# Reading a minibinder's interface with uracil-DNA glycosylase

The starting design is a helical minibinder of 75 residues that lays its first helix across uracil-DNA glycosylase, a DNA repair enzyme, here from Planctomycetota. Every structure and binding outcome described here is a computed prediction, not a measurement.

Target sequence: MNDFITTLERGDLFEILCHEAAACRVCPRLADHTAVMGRCNGTLIPKVLFVGEAPGRLGADRTRRPFTGDQSGARFDELLASIDLSRDEAFITNAVLCCPADDAHNFTPAISEVRNCGRFLRRTLDLLAPPVVATLGAVALRAVGRLIDRPLVLADTAGTIIECDEFLLVPLYHPSPRVLRTVRSFEQQKADFAAVREAIAFTTVAV

Starting design: MSEEERQVLLANRAFRRHRMIVMRRVHGRITEAEADAQMAELYKDVAELSPAGREHFERIAESFLAAVDEAQRRQ

The binder's first helix runs from the target's L13, past the acidic D126 and E163, D165 and E166, to F202 near the target's C-terminus. The binder's third helix rests against both ends of the target chain, at F4 and I5 and at V205 to V207. This design is the initial running best.

## R13M/R16L

What happens if two arginines in the binder's first helix become hydrophobic? Both form salt bridges with the target's D126, and R16 also pairs with E166, but both sit near the target's positively charged R122.

The variant comes out far behind in the prediction. M13 still touches D126, and L16 lies against A129 and E166, but the salt bridges are gone. Pairing with these acids probably outweighs any repulsion from R122.

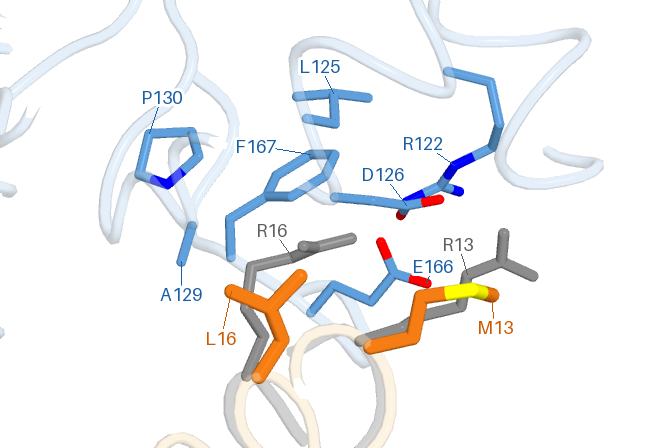
R13M and R16L near the target's R122, D126 and E166, with old side chains gray, new ones orange and target residues blue. Each close-up shows one of several predicted models, with close polar atoms joined by dashes; the description keeps to bonds found in a majority of the models.

## E5D/L9I

Does it matter if the binder's E5, resting on the target's L13, is shortened, while L9, against the target's D126 and L127, branches closer to the backbone?

The prediction puts this variant behind. D5 finds no lasting partner, I9 keeps only D126, and the binder's N12 loses its hydrogen bond to the D126 backbone. Reduced reach may be responsible, and both new residues are also less favorable in a helix.

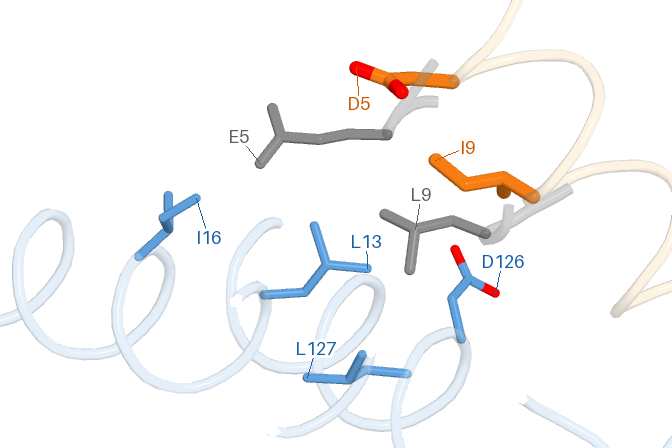
E5D and L9I beside the target's L13, I16, D126 and L127.

## H27R/F64H

The binder's H27 touches the target's F202 and hydrogen-bonds to its backbone, while F64, in the third helix, lies against the target's F4 and V205. How do arginine and histidine fare in their places?

They come out ahead in the prediction, and both carry forward into the running best. R27 keeps the F202 contacts and adds hydrogen bonds to the backbone of the target's A201 and T204, whereas H64 only grazes V205. Arginine's long reach and hydrogen-bond donors suit exposed carbonyls, which plausibly explains the gain, though neither substitution is tested alone.

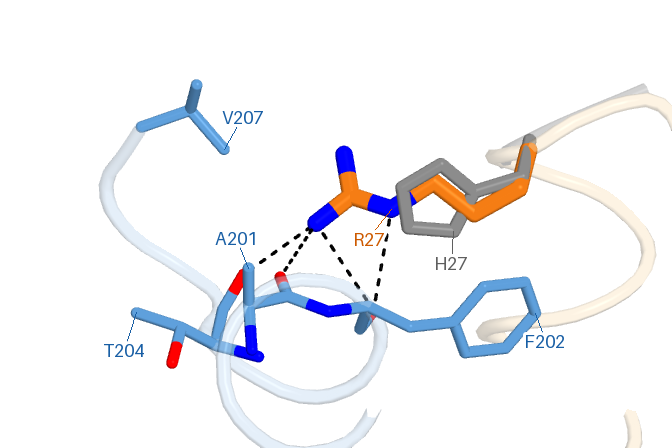
H27R among the target's A201, F202, T204 and V207.

## R13G/R27I

Suppose the binder's R13, paired with the target's D126, becomes glycine, and R27, bonded to the backbone around the target's F202, becomes isoleucine. What follows?

The variant falls far behind in the prediction, with no reliable placement on the target. There are no new contacts to interpret, but neither replacement has a side chain that can hydrogen-bond, and glycine may also loosen the helix.

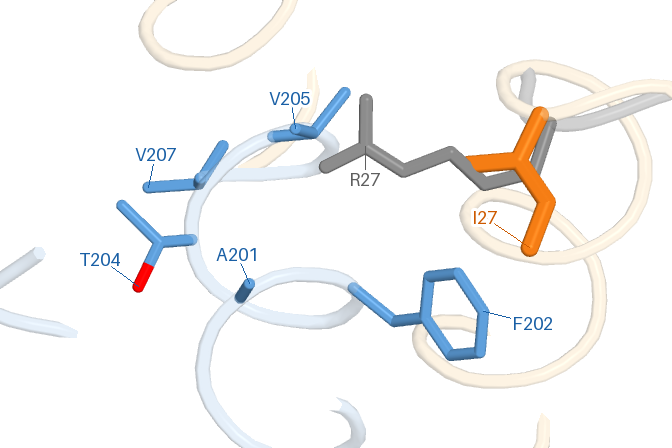
R27I beside the target's A201, F202, T204 and V205.

## M20K/R24Y

The binder's M20 lies along the target's D165, E166, F167 and L168, while R24 pairs with E163 and bonds to the C164 backbone. How does this stretch receive lysine and tyrosine?

Predicted binding lands far behind the running best. K20 gains a salt bridge with D165 and a bond to the C164 backbone, but leaves E166, F167 and L168. Y24 hydrogen-bonds to E163 and touches F202. The new interactions apparently cannot replace methionine's packing together with arginine's charge pairing.

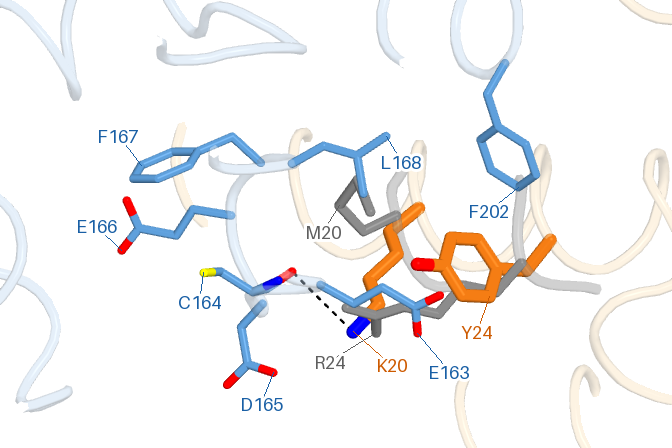
M20K and R24Y along the target's E163 to L168 and F202.

## R13Q/R24A/A71F

What if the binder's R13 and R24, partners of the target's D126 and E163, become neutral, while A71, against the target's V205, grows into phenylalanine?

This combination comes out far behind in the prediction, and its position on the target is uncertain. Removing charged anchors at separate points on the helix is a likely cause, although the added bulk at 71 could contribute.

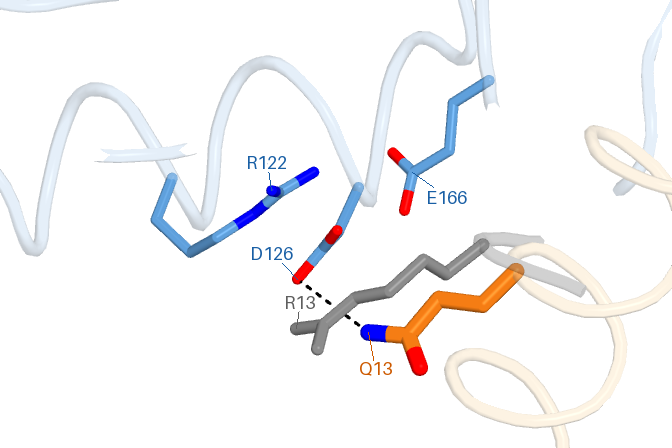
R13Q near the target's R122, D126 and E166.

## M20I/Q75R

Here the binder's M20, spanning the target's D165 to L168, becomes isoleucine, and the terminal Q75, which just brushes the target's V207, becomes arginine. Is one hydrophobic side chain like another?

The prediction leaves the variant far behind. I20 keeps D165 to F167 but misses L168, R75 has no stable contact, and the binder's R27 loses its bond to the target's T204. Small packing gains near the target's tail do not compensate, suggesting that methionine's length and flexibility matter.

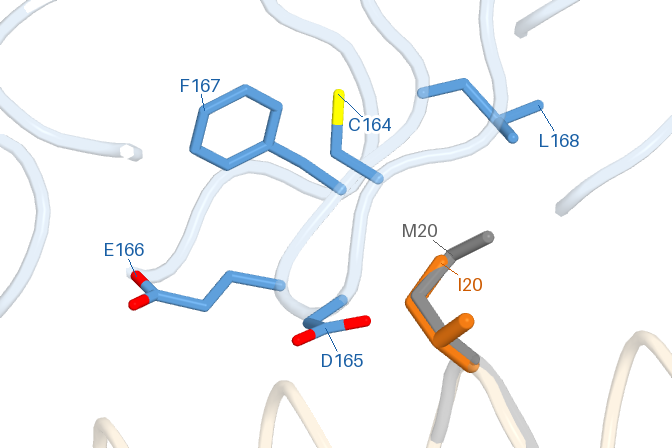
M20I against the target's C164 to L168.

## L9F/N12K/R24K

The binder's L9 meets the target's D126 and L127, N12 bonds to the D126 backbone, and R24 pairs with E163. What do phenylalanine and two lysines make of these sites?

The variant comes out behind in the prediction, and the binder shifts. F9 and K12 have no persistent partners, and the start of the helix leaves the target's L13 and R123. K24 touches E163 and F202 without a salt bridge, so keeping the charge need not keep the interaction.

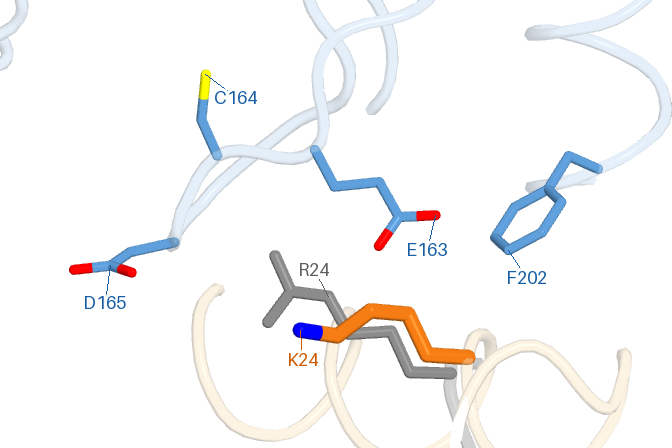
R24K beside the target's E163, C164, D165 and F202.

## R19H/E58L/I60M

The binder's R19 bonds to the backbone of the target's A129 and P130 and rests on P131. E58 and I60, in the third helix, have no steady hold on the target in the running best. What comes of changing all three?

The variant moves ahead in the prediction, and all three substitutions join the running best. H19 touches the target's T203 and bonds to its backbone, while L58 and M60 remain unengaged. The binder's R16 gives up its D126 salt bridge and L125 backbone bond, moves away from R122, and settles on P130 and P131, bonding to the P130 backbone. The smaller histidine may make room for it, though effects within the binder from 58 and 60 remain possible.

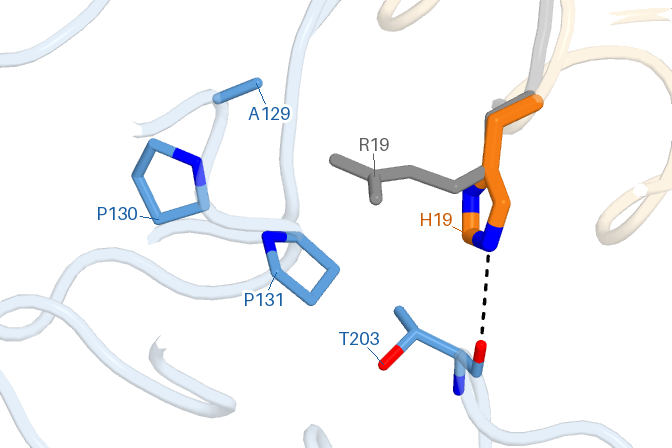
R19H near the target's A129, P130, P131 and T203.

## E5K/N12M/H56Q

The binder's E5 now pairs with the target's R123 as well as touching L13, N12 bonds to the D126 backbone, and H56 has no regular partner. Where do lysine, methionine and glutamine leave the design?

They put it behind in the prediction. K5 lies against the target's L13 and I16, M12 meets the target's I5, and Q56 only skims that residue. The added packing seems insufficient to offset the lost hydrogen bond and the charge reversal near R123.

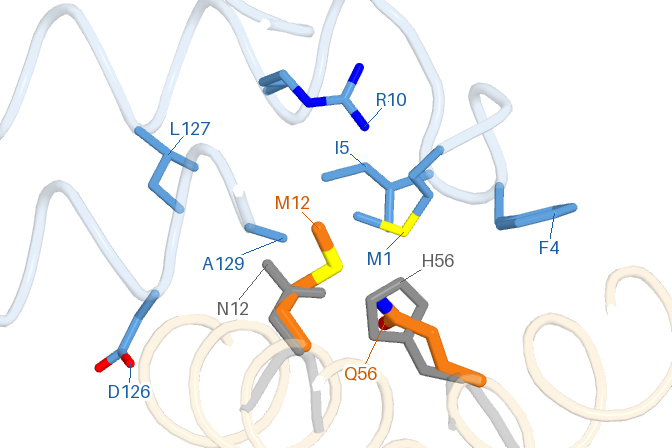
N12M and H56Q near the target's F4, I5, D126 and L127.

## E5I/R59L

What if the binder's E5, with its contacts to the target's L13 and R123, becomes isoleucine, and the unengaged R59 becomes leucine?

The prediction is about level, so the running best stays. The binder's I5 rests on the target's L8 and L13, while L59 finds no partner. Hydrophobic packing may roughly replace the salt bridge, which appears dispensable.

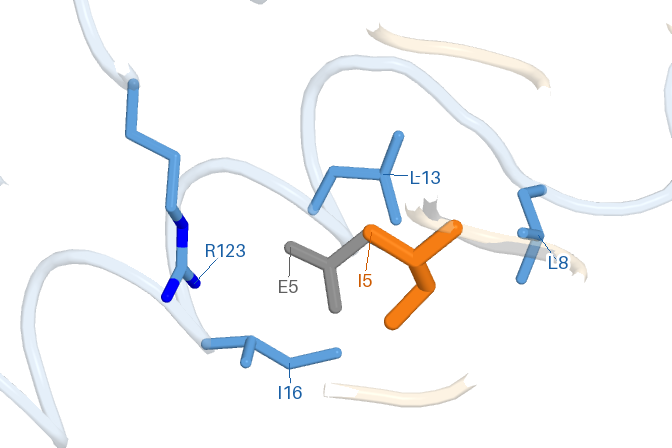
E5I among the target's L8, L13, I16 and R123.

## V8G/F15V

The binder's V8 rests on the target's L13, and F15 has no consistent target contact. What is the effect of shrinking both?

The variant comes out behind in the prediction. G8 scarcely reaches the target's I5, and V15 remains unengaged. Farther along, the binder's R16 loses its bond to P130, and H19 leaves T203. Lost packing and a less stable helix could account for this.

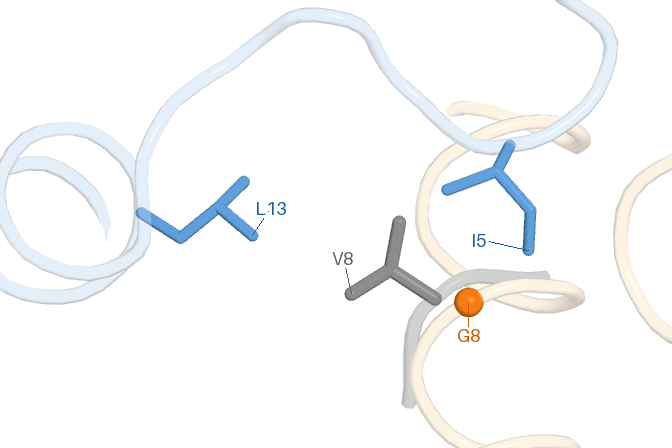
V8G beside the target's I5 and L13.

## R13E/R17Y/A71E

The binder's R13 pairs with the target's D126 near R122, R17 touches D165, and A71 lightly meets V205 and A206. How does a more acidic binder fare?

It falls far behind in the prediction and sits differently. Y17 lies against the target's M1 and F4, E13 just brushes that M1, and E71 has no lasting contact. Repulsion from the acidic patch probably disfavors the original placement.

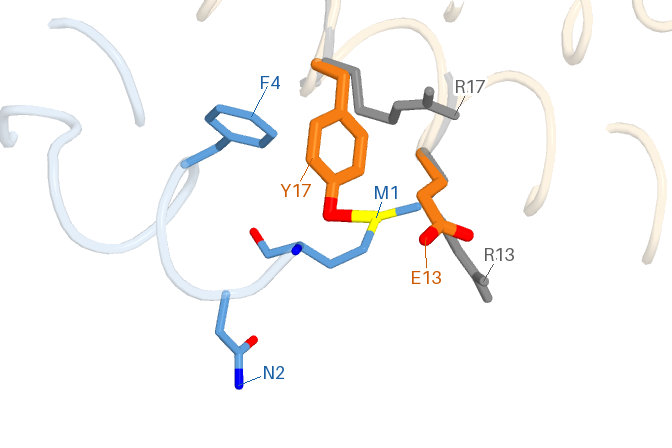
R13E and R17Y near the target's M1, N2 and F4, with the earlier binder overlaid on the variant's pose.

## H19T/M20F

Consider threonine for the binder's H19, bonded to the target's T203, and phenylalanine for M20, along the target's D165 to L168. What does this exchange bring?

The prediction places it far behind. F20 leaves D165 but spreads to P131, F202 and T203, while T19 is unengaged. The binder's R16 trades its backbone bonds to P130 and E166 for a bond to A129. The rigid ring may crowd its neighbors, though the loss of H19 could matter as much.

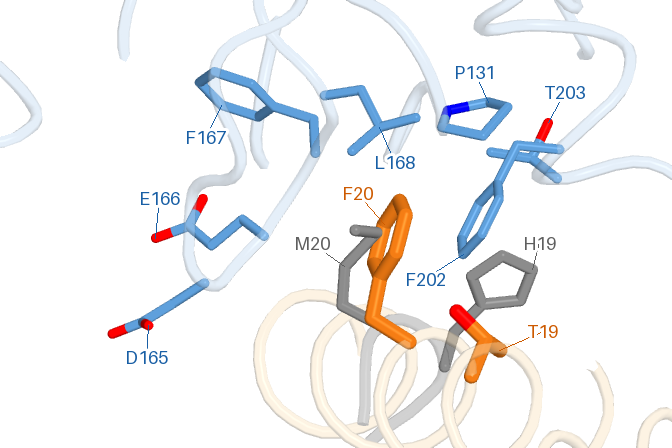
H19T and M20F near the target's P131, D165 to L168, F202 and T203.

## R13Y/R16K/R29F

The binder's R13 pairs with the target's D126, R16 bonds to the P130 and E166 backbone, and R29, in a loop, pairs with E163 and touches F202. What results from tyrosine, lysine and phenylalanine?

The variant comes out far behind in the prediction, with no dependable pose. The aromatic residues cannot form salt bridges, and lysine lacks arginine's broad hydrogen-bonding head, but their separate effects are unknown.

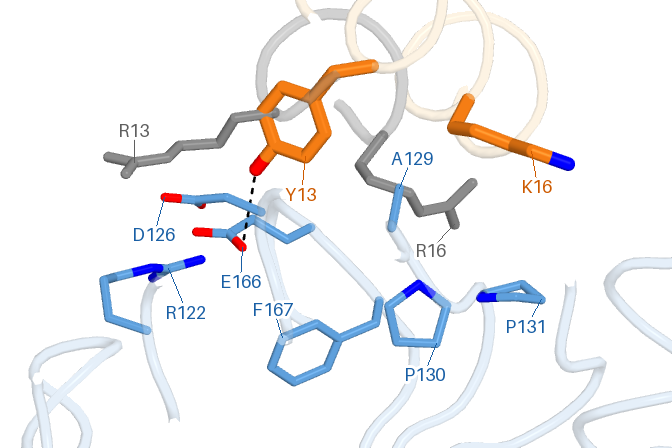
R13Y and R16K near the target's R122, D126, P130 and E166.

## What the target wants from a binder

The overall best carries R19H/H27R/E58L/I60M/F64H. It comes out far ahead of the start in the prediction, with a confidently modelled interface.

Final design: MSEEERQVLLANRAFRRHHMIVMRRVRGRITEAEADAQMAELYKDVAELSPAGREHFLRMAESHLAAVDEAQRRQ

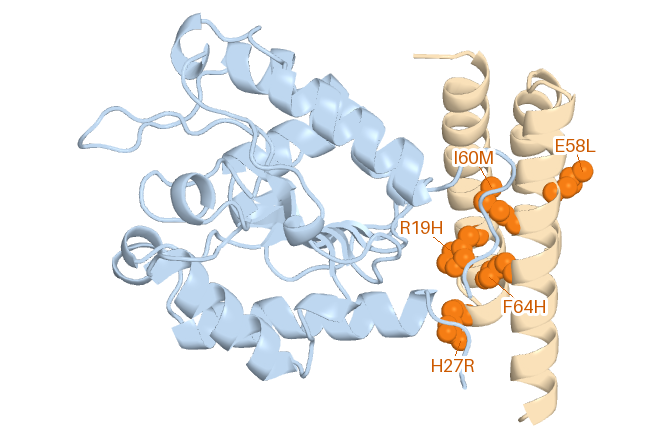
The final complex, with the target pale blue, the binder pale orange and the side chains that differ from the start as orange spheres.

The predictions favor a binder whose first helix and adjoining loop carry the interface. Arginines at 13, 24 and 29 meet the target's acidic D126 and E163, while those at 16 and 27 bond to backbone around P130, E166 and F202. Every variant replacing R13 falls far behind, although each also changes something else.

Between these anchors, the predictions favor flexible methionine at binder position 20, reaching the target's L168, and histidine at 19, beside T203. The binder's M23, never varied, rests on F202 and T203. Earlier in the helix, V8 and L9 supply packing, N12 supplies a backbone hydrogen bond, and position 5 appears to accept glutamate or isoleucine.

The predictions argue against removing the arginine anchors, making the contact face more acidic, putting glycine in the helix, or placing charged, branched or aromatic residues at 20. Because the substitutions come in groups, these preferences are inferences rather than isolated effects.